# A nanobody against a putative lumazine-binding protein

The target is a putative lumazine-binding protein from Pseudomonadota.

Target sequence: MNEIQTIATAINGYFDLMYEADDSRFPDVFHEASLIHGLREGKLTAWSASEFRDVMRNRPSPASLKSPRDQEILSIEHTLPDLASAKVRVRIGQIGFLDHLTYHRVDGKWLVTSKAFHVAQIFPTGS

Starting nanobody, numbered sequentially along the chain: EVQLVESGGGVVQPGGSLRLSCVASRIKFGVDVVAWYRQTPGNQRDWLATIDSGGNTVYADSVKGRFTVSRDNAKNTVYLQMNSLRPEDTALYYCRDELFVYWGQGTLVTVSS

The two are predicted to dock like this:
């Protein structure tokens, strides 16, 4: 199996985590040392992995709300044997996020080690 | 434990205008995307409009051209300007945080013929 396919499989695991929010799967997707940033209201949010895990615990999952599932891999760049990046879109309820993900291969697993996100789109509802 | 509080509801004649406010308090994780909904008795809540922190908006077809959503980030307040009101706009109006799904208590708008 080529490395792009392996990285894409890891990204699909990321999409599953965002949609289902199964807390037990969080360490299968994010490394514990990962950092998460997003620009919100002109201020930079900066979360540790554990803080972002808490954010996810404090919101209902898109699956629990029966929200439409809408996600896309925009690009994957595999630059070195243990380093990759990806740009993805992911829908959480009415909100479409654009995420920049940095991956490292750690102990044979591709884990997110950095995430930068921004709201990129709002989907209409009730139509 | 974000708390959203709507205000500005009241009684208005057809063709009139009202401005609703949604004030966020006790903000722990921020209030980035806010939507307005309304509910008539016996029905589910209908989505009306949504605004993000950058001021980007989207509207339901039923209210385009009559309703305008805006926000003042310094005041943690989102507004719904309602113009050309009709009796069928009579409803309980709610705001909701679209990421964490916190609802306000609602504010009543009555458009009497």
């Amino acid at each position: 199996m080529n490395e792009i396919q392996t990285i894409a499989t890891a990204i699909n695991g990321y999409f599953d985590l965002m949609y289902e929010a199964d807390d037990s799967r969080f360490p299968d997707v994010f490394h514990e040392a990962s950092l998460i940033h997003g620009l919100r209201e002109g201020k930079l949010t900066a979360w540790s992995a554990s803080e972002f895990r808490d954010v996810m615990r404090n919101r209902p999952s898109p699956a629990s709300l029966k929200s439409p599932r809408d996600q896309e891999i925009l690009s994957i760049e595999h630059t070195l044997p243990d380093l990759a990046s990806a740009k993805v879109r992911v829908r959480i309820g009415q909100i479409g996020f654009l995420d920049h993900l940095t991956y490292h291969r750690v102990d044979g697993k591709w884990l997110v080690t950095s995430k930068a996100f921004h709201v990129a789109q709002i989907f209409p509802t009730g139509s | 434990e974000v708390q959203l509080v709507e205000s500005g509801g009241g009684v208005v004649q057809p063709g009139g205008s009202l401005r609703l406010s949604c004030v966020a308090s006790r903000i722990k994780f921020g209030v980035d995307v806010v939507a307005w909904y309304r509910q008539t008795p016996g029905n589910q809540r209908d989505w009306l409009a949504t605004i993000d922190s950058g001021g980007n908006t989207v509207y339901a077809d039923s209210v385009k051209g009559r309703f305008t959503v805006s926000r003042d980030n310094a005041k943690n307040t989102v507004y719904l300007q309602m113009n050309s009101l009709r009796p069928e706009d009579t409803a309980l109006y709610y705001c909701r945080d679209e990421l964490f799904v916190y609802w306000g208590q609602g504010t009543l708008v009555t458009v009497s013929s």

Every structure and binding outcome here comes from computation, and none has been measured.

## Contacts around the three loops

We begin with D32Y. In the starting design, our reference, D32 of CDR1 grazes target R40 and V119. The mutant is predicted to be strongly deleterious. It has no reliable placement on the target, perhaps because a bulky ring fits poorly where a small acid sat near an arginine.

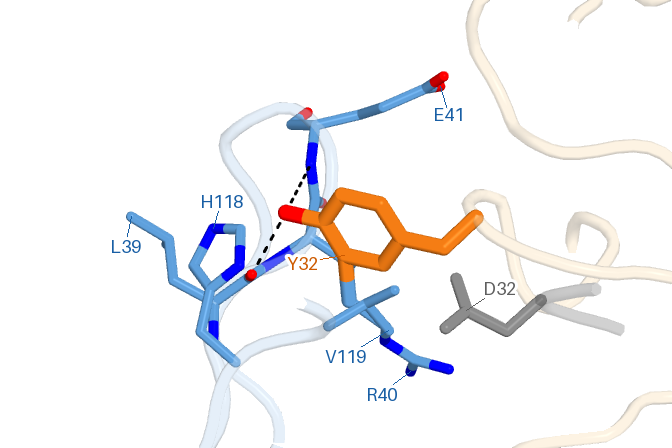
D32Y beside target R40, E41 and V119, with the old side chain in gray, the new one in orange and target residues in blue. Throughout, dashed lines are the polar contacts of just the one model drawn; the text follows the consensus of the predictions, so the two can differ.

Next is N56L+L99F. N56 in CDR2 brushes target I122, while L99 in CDR3 lies against target R59, I92, I95 and F97. The pair comes out far ahead in the prediction and becomes the reference. The pose shifts: L56 meets target Q121 and I122, and F99 meets V55, R59, I95 and F97. CDR1 gains a salt bridge from K28 to target D54, and backbone hydrogen bonds from G30 and V31 to target R40 and E41. Better burial of nonpolar surface may help, but we cannot credit either mutation alone.

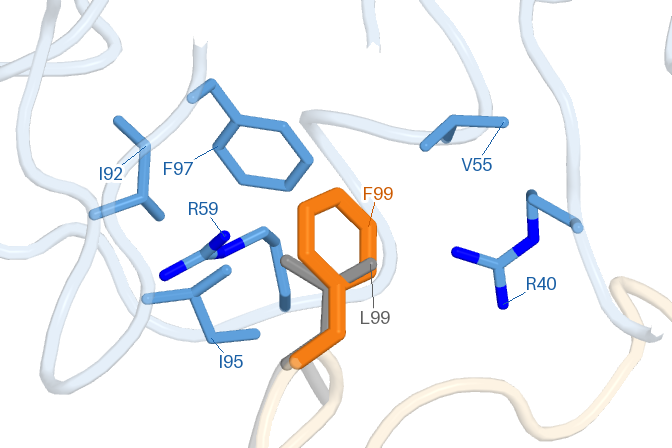
L99F among target V55, R59, I92, I95 and F97.

V101D changes a CDR3 valine resting on target P60. The predicted effect is negative, so the valine stays. Aspartate still touches P60, but a proline ring offers nothing to compensate its charge, which may explain the cost.

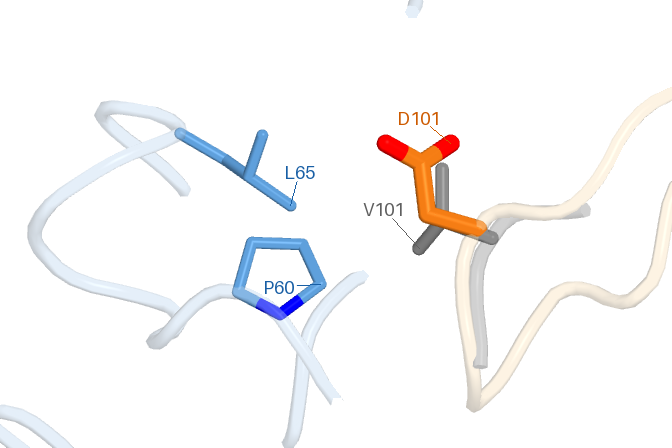
V101D near target P60 and L65.

F99K replaces the ring lying among target V55, R59, I95 and F97. We expect a much weaker binder. The model cannot settle on a complex, plausibly because lysine brings a positive charge into a greasy patch bordered by arginine.

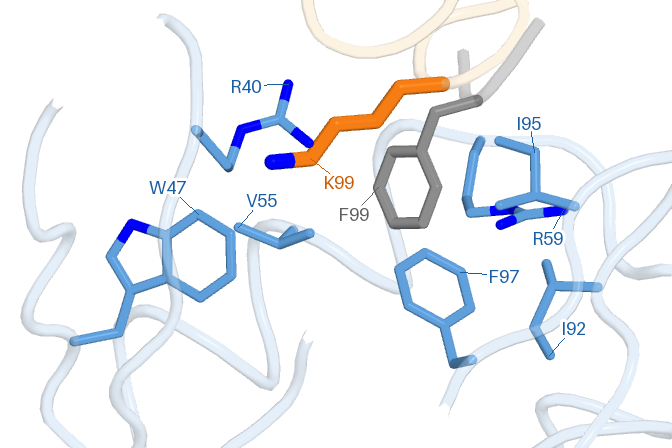
F99K overlaid on the reference pose, near target R59, I95 and F97.

V58A trims a CDR2 side chain that touches target I122 and P124. This is a better predicted binder, and it takes over as the reference. A58 keeps I122, while binder L56 leaves Q121 and I122. Binder W47 now reaches target Q94, and binder T50 hydrogen-bonds to it. The smaller residue may let this face settle closer to Q94.

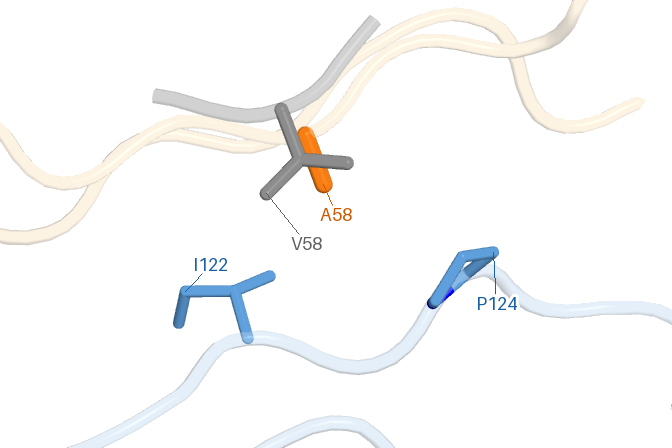
V58A beside target I122 and P124.

Now take T50H+F99G. Binder T50 bonds to target Q94 and touches I122, and F99 fills the patch around target I95 and F97. The mutant falls far behind in the prediction, with no dependable binding mode. Glycine would leave a cavity and histidine could crowd Q94, so either might be responsible.

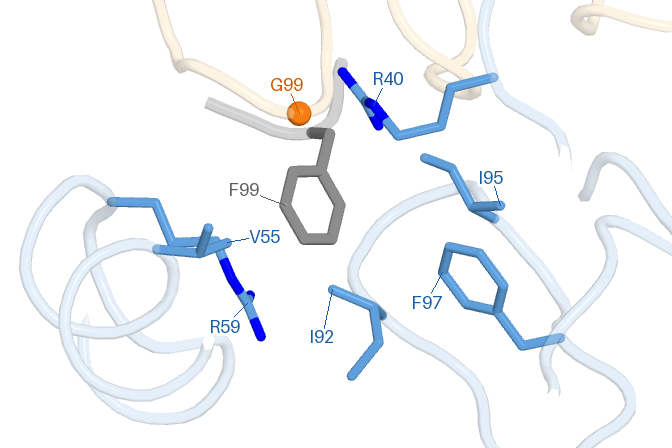
F99G overlaid on the reference pose, near target V55, I92, I95 and F97.

## The target's R40–E41 loop and the surfaces beyond

V31L enlarges a CDR1 residue whose backbone bonds to target E41. The predicted effect is strongly negative. L31 only skims R40 and E41, and both its own hydrogen bond and that of binder D32 to the E41 backbone disappear. The longer side chain probably disturbs the alignment of the two loops.

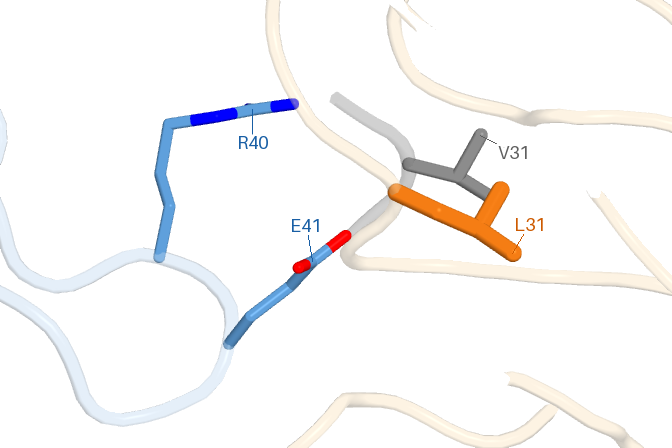
V31L beside target R40 and E41.

In G30P+V101G, the binder's glycine has a backbone bond to target R40, and its valine touches target P60 and L65. The pair is predicted to be highly deleterious and yields no trustworthy complex. Proline restricts the backbone and lacks an amide hydrogen, while glycine gives up a nonpolar contact. Their effects cannot be separated here.

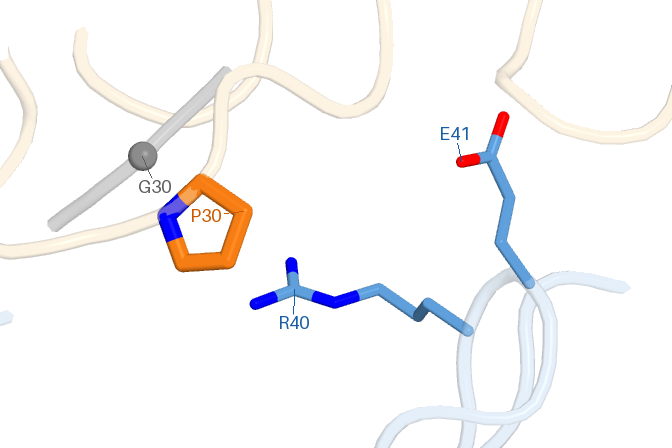
G30P beside target R40 and E41.

A58L alters the binder alanine that sits against target I122. The result is a far poorer predicted binder. Leucine reaches target I122, F123 and P124, yet binder W47 and T50 lose Q94, and binder D32 loses its bond to E41. Alanine, valine and leucine rank in that order, suggesting that bulk here props the surfaces apart.

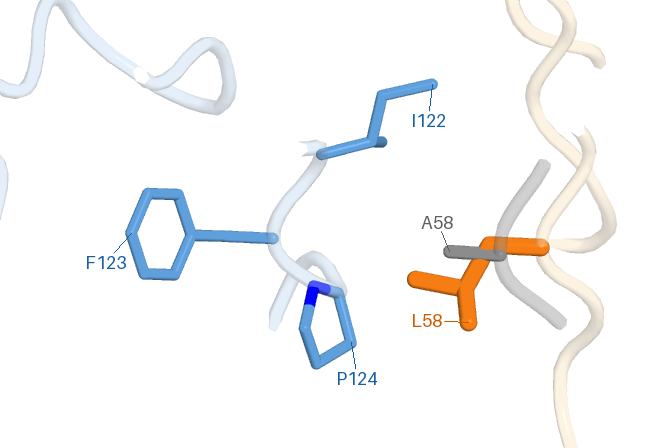
A58L against target I122, F123 and P124.

With F99Q we return to the ring contacting target V55, R59, I92, I95 and F97. The mutant comes out far behind in the prediction, and its position is uncertain. Glutamine is uncharged, so this result and the lysine one together suggest that the patch needs a hydrophobic occupant.

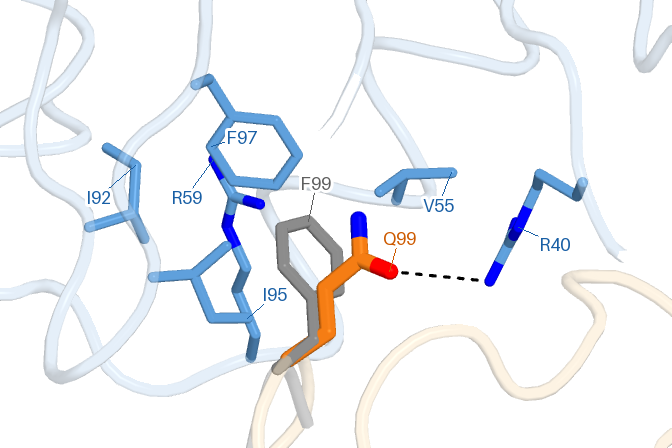
F99Q among target R59, I92, I95 and F97.

G30R adds a side chain where the binder's backbone bonds to target R40. It is expected to be a weaker binder. R30 contacts target E41 and bonds to it through the backbone, and binder D32 gains a salt bridge with R40. However, binder K28 loses D54, and binder F29 loses R40 and V55. CDR1 seems to rearrange at a net cost.

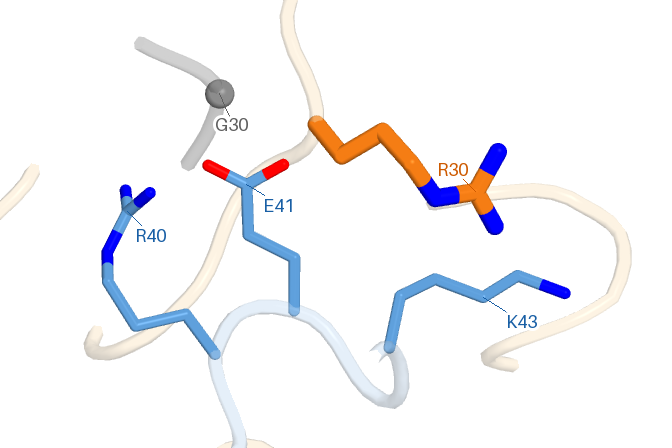
G30R near target R40, E41 and K43.

Consider D32H+T50S. Binder D32 lies against target R40 and bonds to the E41 backbone, while T50 engages target Q94 and I122. The predicted effect is large and negative, with no well-defined complex. Histidine, like tyrosine earlier, replaces the acid with a ring, and serine drops a methyl group. Either change could matter.

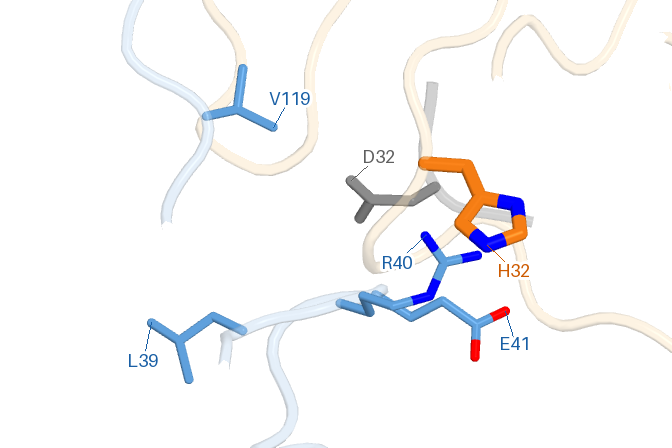
D32H overlaid on the reference pose, near target R40, E41 and V119.

G30R+S53E pairs that same substitution at the R40-bonded glycine with one at CDR2 S53, which touches target E41 and bonds to its backbone. This is a much poorer predicted binder. R30 makes only glancing contacts, binder K28 and F29 again lose partners, and E53 lies against target R40 and E41. Since G30R alone costs less, repulsion between E53 and E41 probably adds to the penalty.

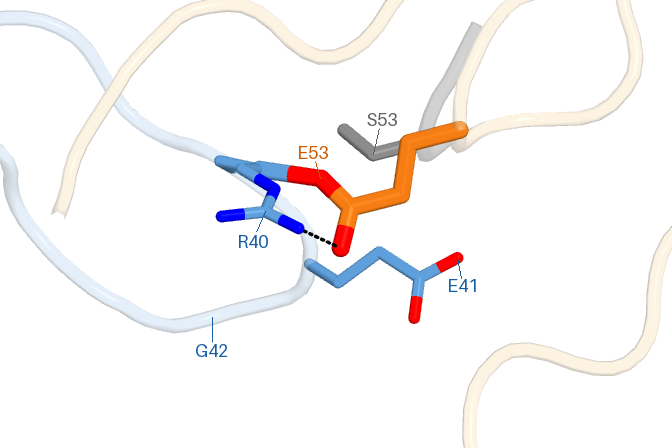
S53E beside target R40, E41 and G42.

## Peripheral contacts and the target's D54 helix

V31A+Y102H changes the CDR1 valine bonded to target E41 and a CDR3 tyrosine that just reaches target N58. The prediction puts the mutant far behind, without a credible docked arrangement. Alanine could in principle keep a backbone bond, so the contacts do not explain this result.

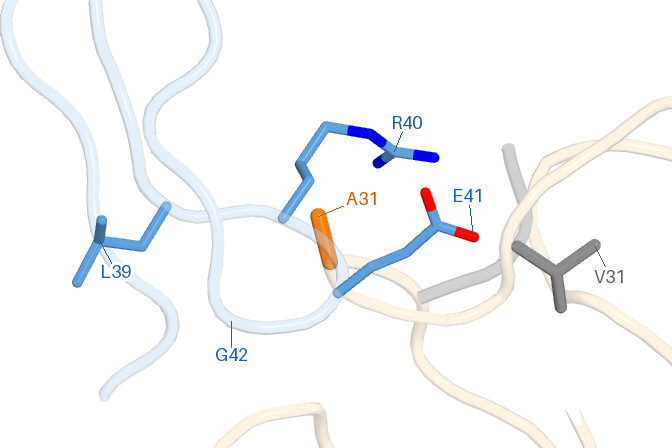
V31A overlaid on the reference pose, near target R40 and E41.

In L56I+E98D, the binder's leucine rests on target A120, and its glutamate lightly touches target Q94 and I95. Although both mutations are conservative, we expect a far weaker binder. No convincing complex emerges, and this pair alone cannot tell us which change matters.

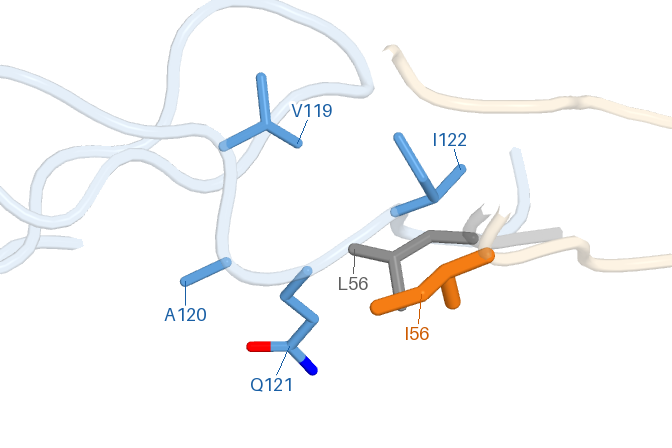
L56I overlaid on the reference pose, near target V119, A120, Q121 and I122.

E98D by itself shortens that acid at the edge of target Q94 and I95. It is predicted to be severely deleterious, again with no reliable placement. E98D therefore suffices for a large loss, and L56I remains unjudged. Such faint contacts explain little, though E98 might support the shape of CDR3.

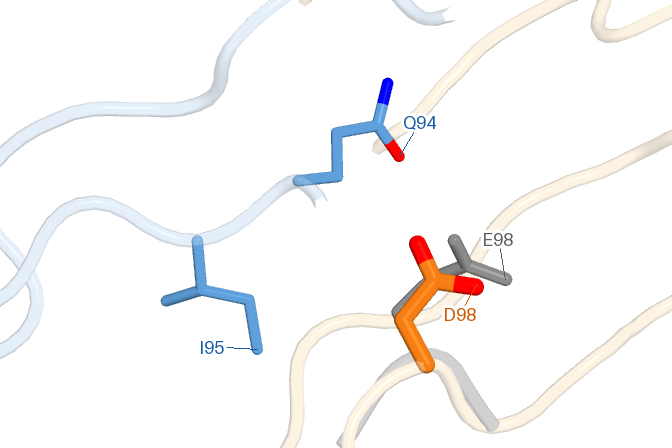
E98D overlaid on the reference pose, beside target Q94 and I95.

F29Y adds a hydroxyl to a CDR1 ring lying against target D54, V55 and N58, at a residue whose backbone bonds to target R40. It is predicted to be beneficial and becomes the reference. Y29 keeps R40 and V55, touches the target's W47 and hydrogen-bonds to D54. The likely advantage is a polar partner for that acid with the aromatic packing preserved.

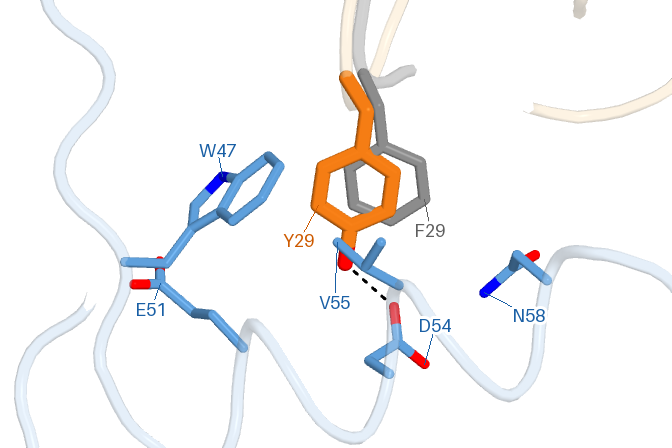
F29Y near target W47, D54, V55 and N58.

Y29R+G30K replaces the tyrosine contacting target W47, D54 and V55, along with the adjacent glycine. Both have backbone bonds to target R40. The predicted effect is strongly negative. R29 finds no lasting partner, and K30 lies against target E41. Binder D32 gains a salt bridge with R40 but sits near the like charge of E41, while binder K28 loses D54 and binder V31 and D32 lose their bonds to E41. Positive charge apparently cannot make up for the disrupted loop, though neither mutation is isolated.

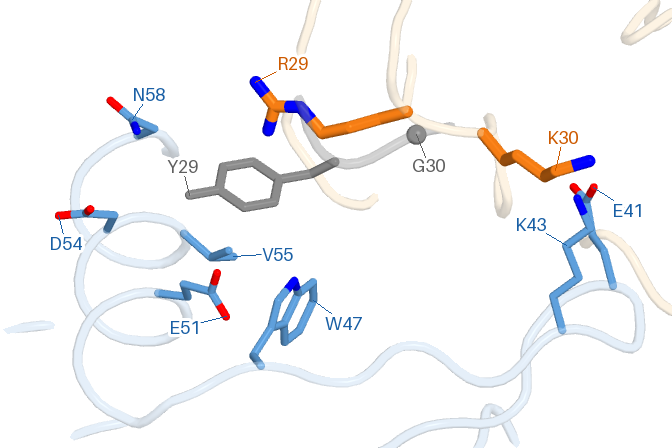
Y29R+G30K near target E41, W47, D54 and V55.

## What this target wants from a binder

The best design carries F29Y+N56L+V58A+L99F. It is a far better predicted binder than the start, and its interface is modelled with confidence.

Final sequence: EVQLVESGGGVVQPGGSLRLSCVASRIKYGVDVVAWYRQTPGNQRDWLATIDSGGLTAYADSVKGRFTVSRDNAKNTVYLQMNSLRPEDTALYYCRDEFFVYWGQGTLVTVSS

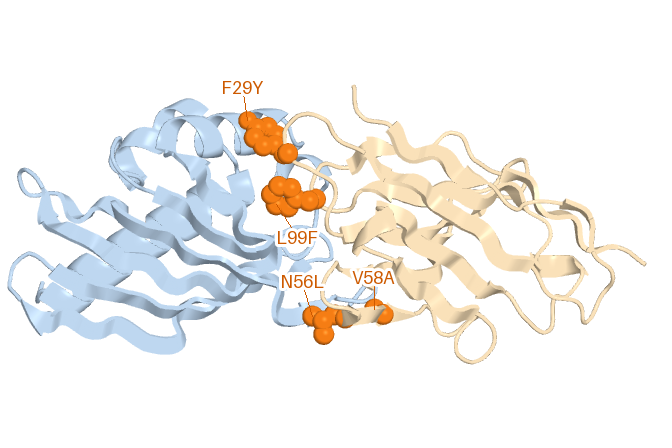
The final complex, with the target in pale blue, the binder in pale orange and the side chains that differ from the start as orange spheres.

In CDR3, the predictions favor a large hydrophobic residue, here phenylalanine, at binder position 99 against target V55, R59, I95 and F97. Binder F100 contacts the neighboring helix, position 101 prefers valine to aspartate beside target P60, and position 98 prefers glutamate to aspartate.

In CDR1, they favor preserving the backbone bonds to target R40 and E41, with glycine at 30, valine at 31 and aspartate at 32. Tyrosine at 29 and lysine at 28 both engage target D54.

In CDR2, they favor a small residue at 58 beside target I122, which appears to let binder T50 and framework W47 reach target Q94. Binder S53 bonds to the E41 backbone, and L56 covers target V119 and A120, although its separate contribution is unknown.

The predictions argue against polar or charged residues at binder position 99, extra bulk at 30, 31, 32 or 58, and an added acid facing target E41. New contacts tend not to pay when they displace the hydrogen bonds already in place.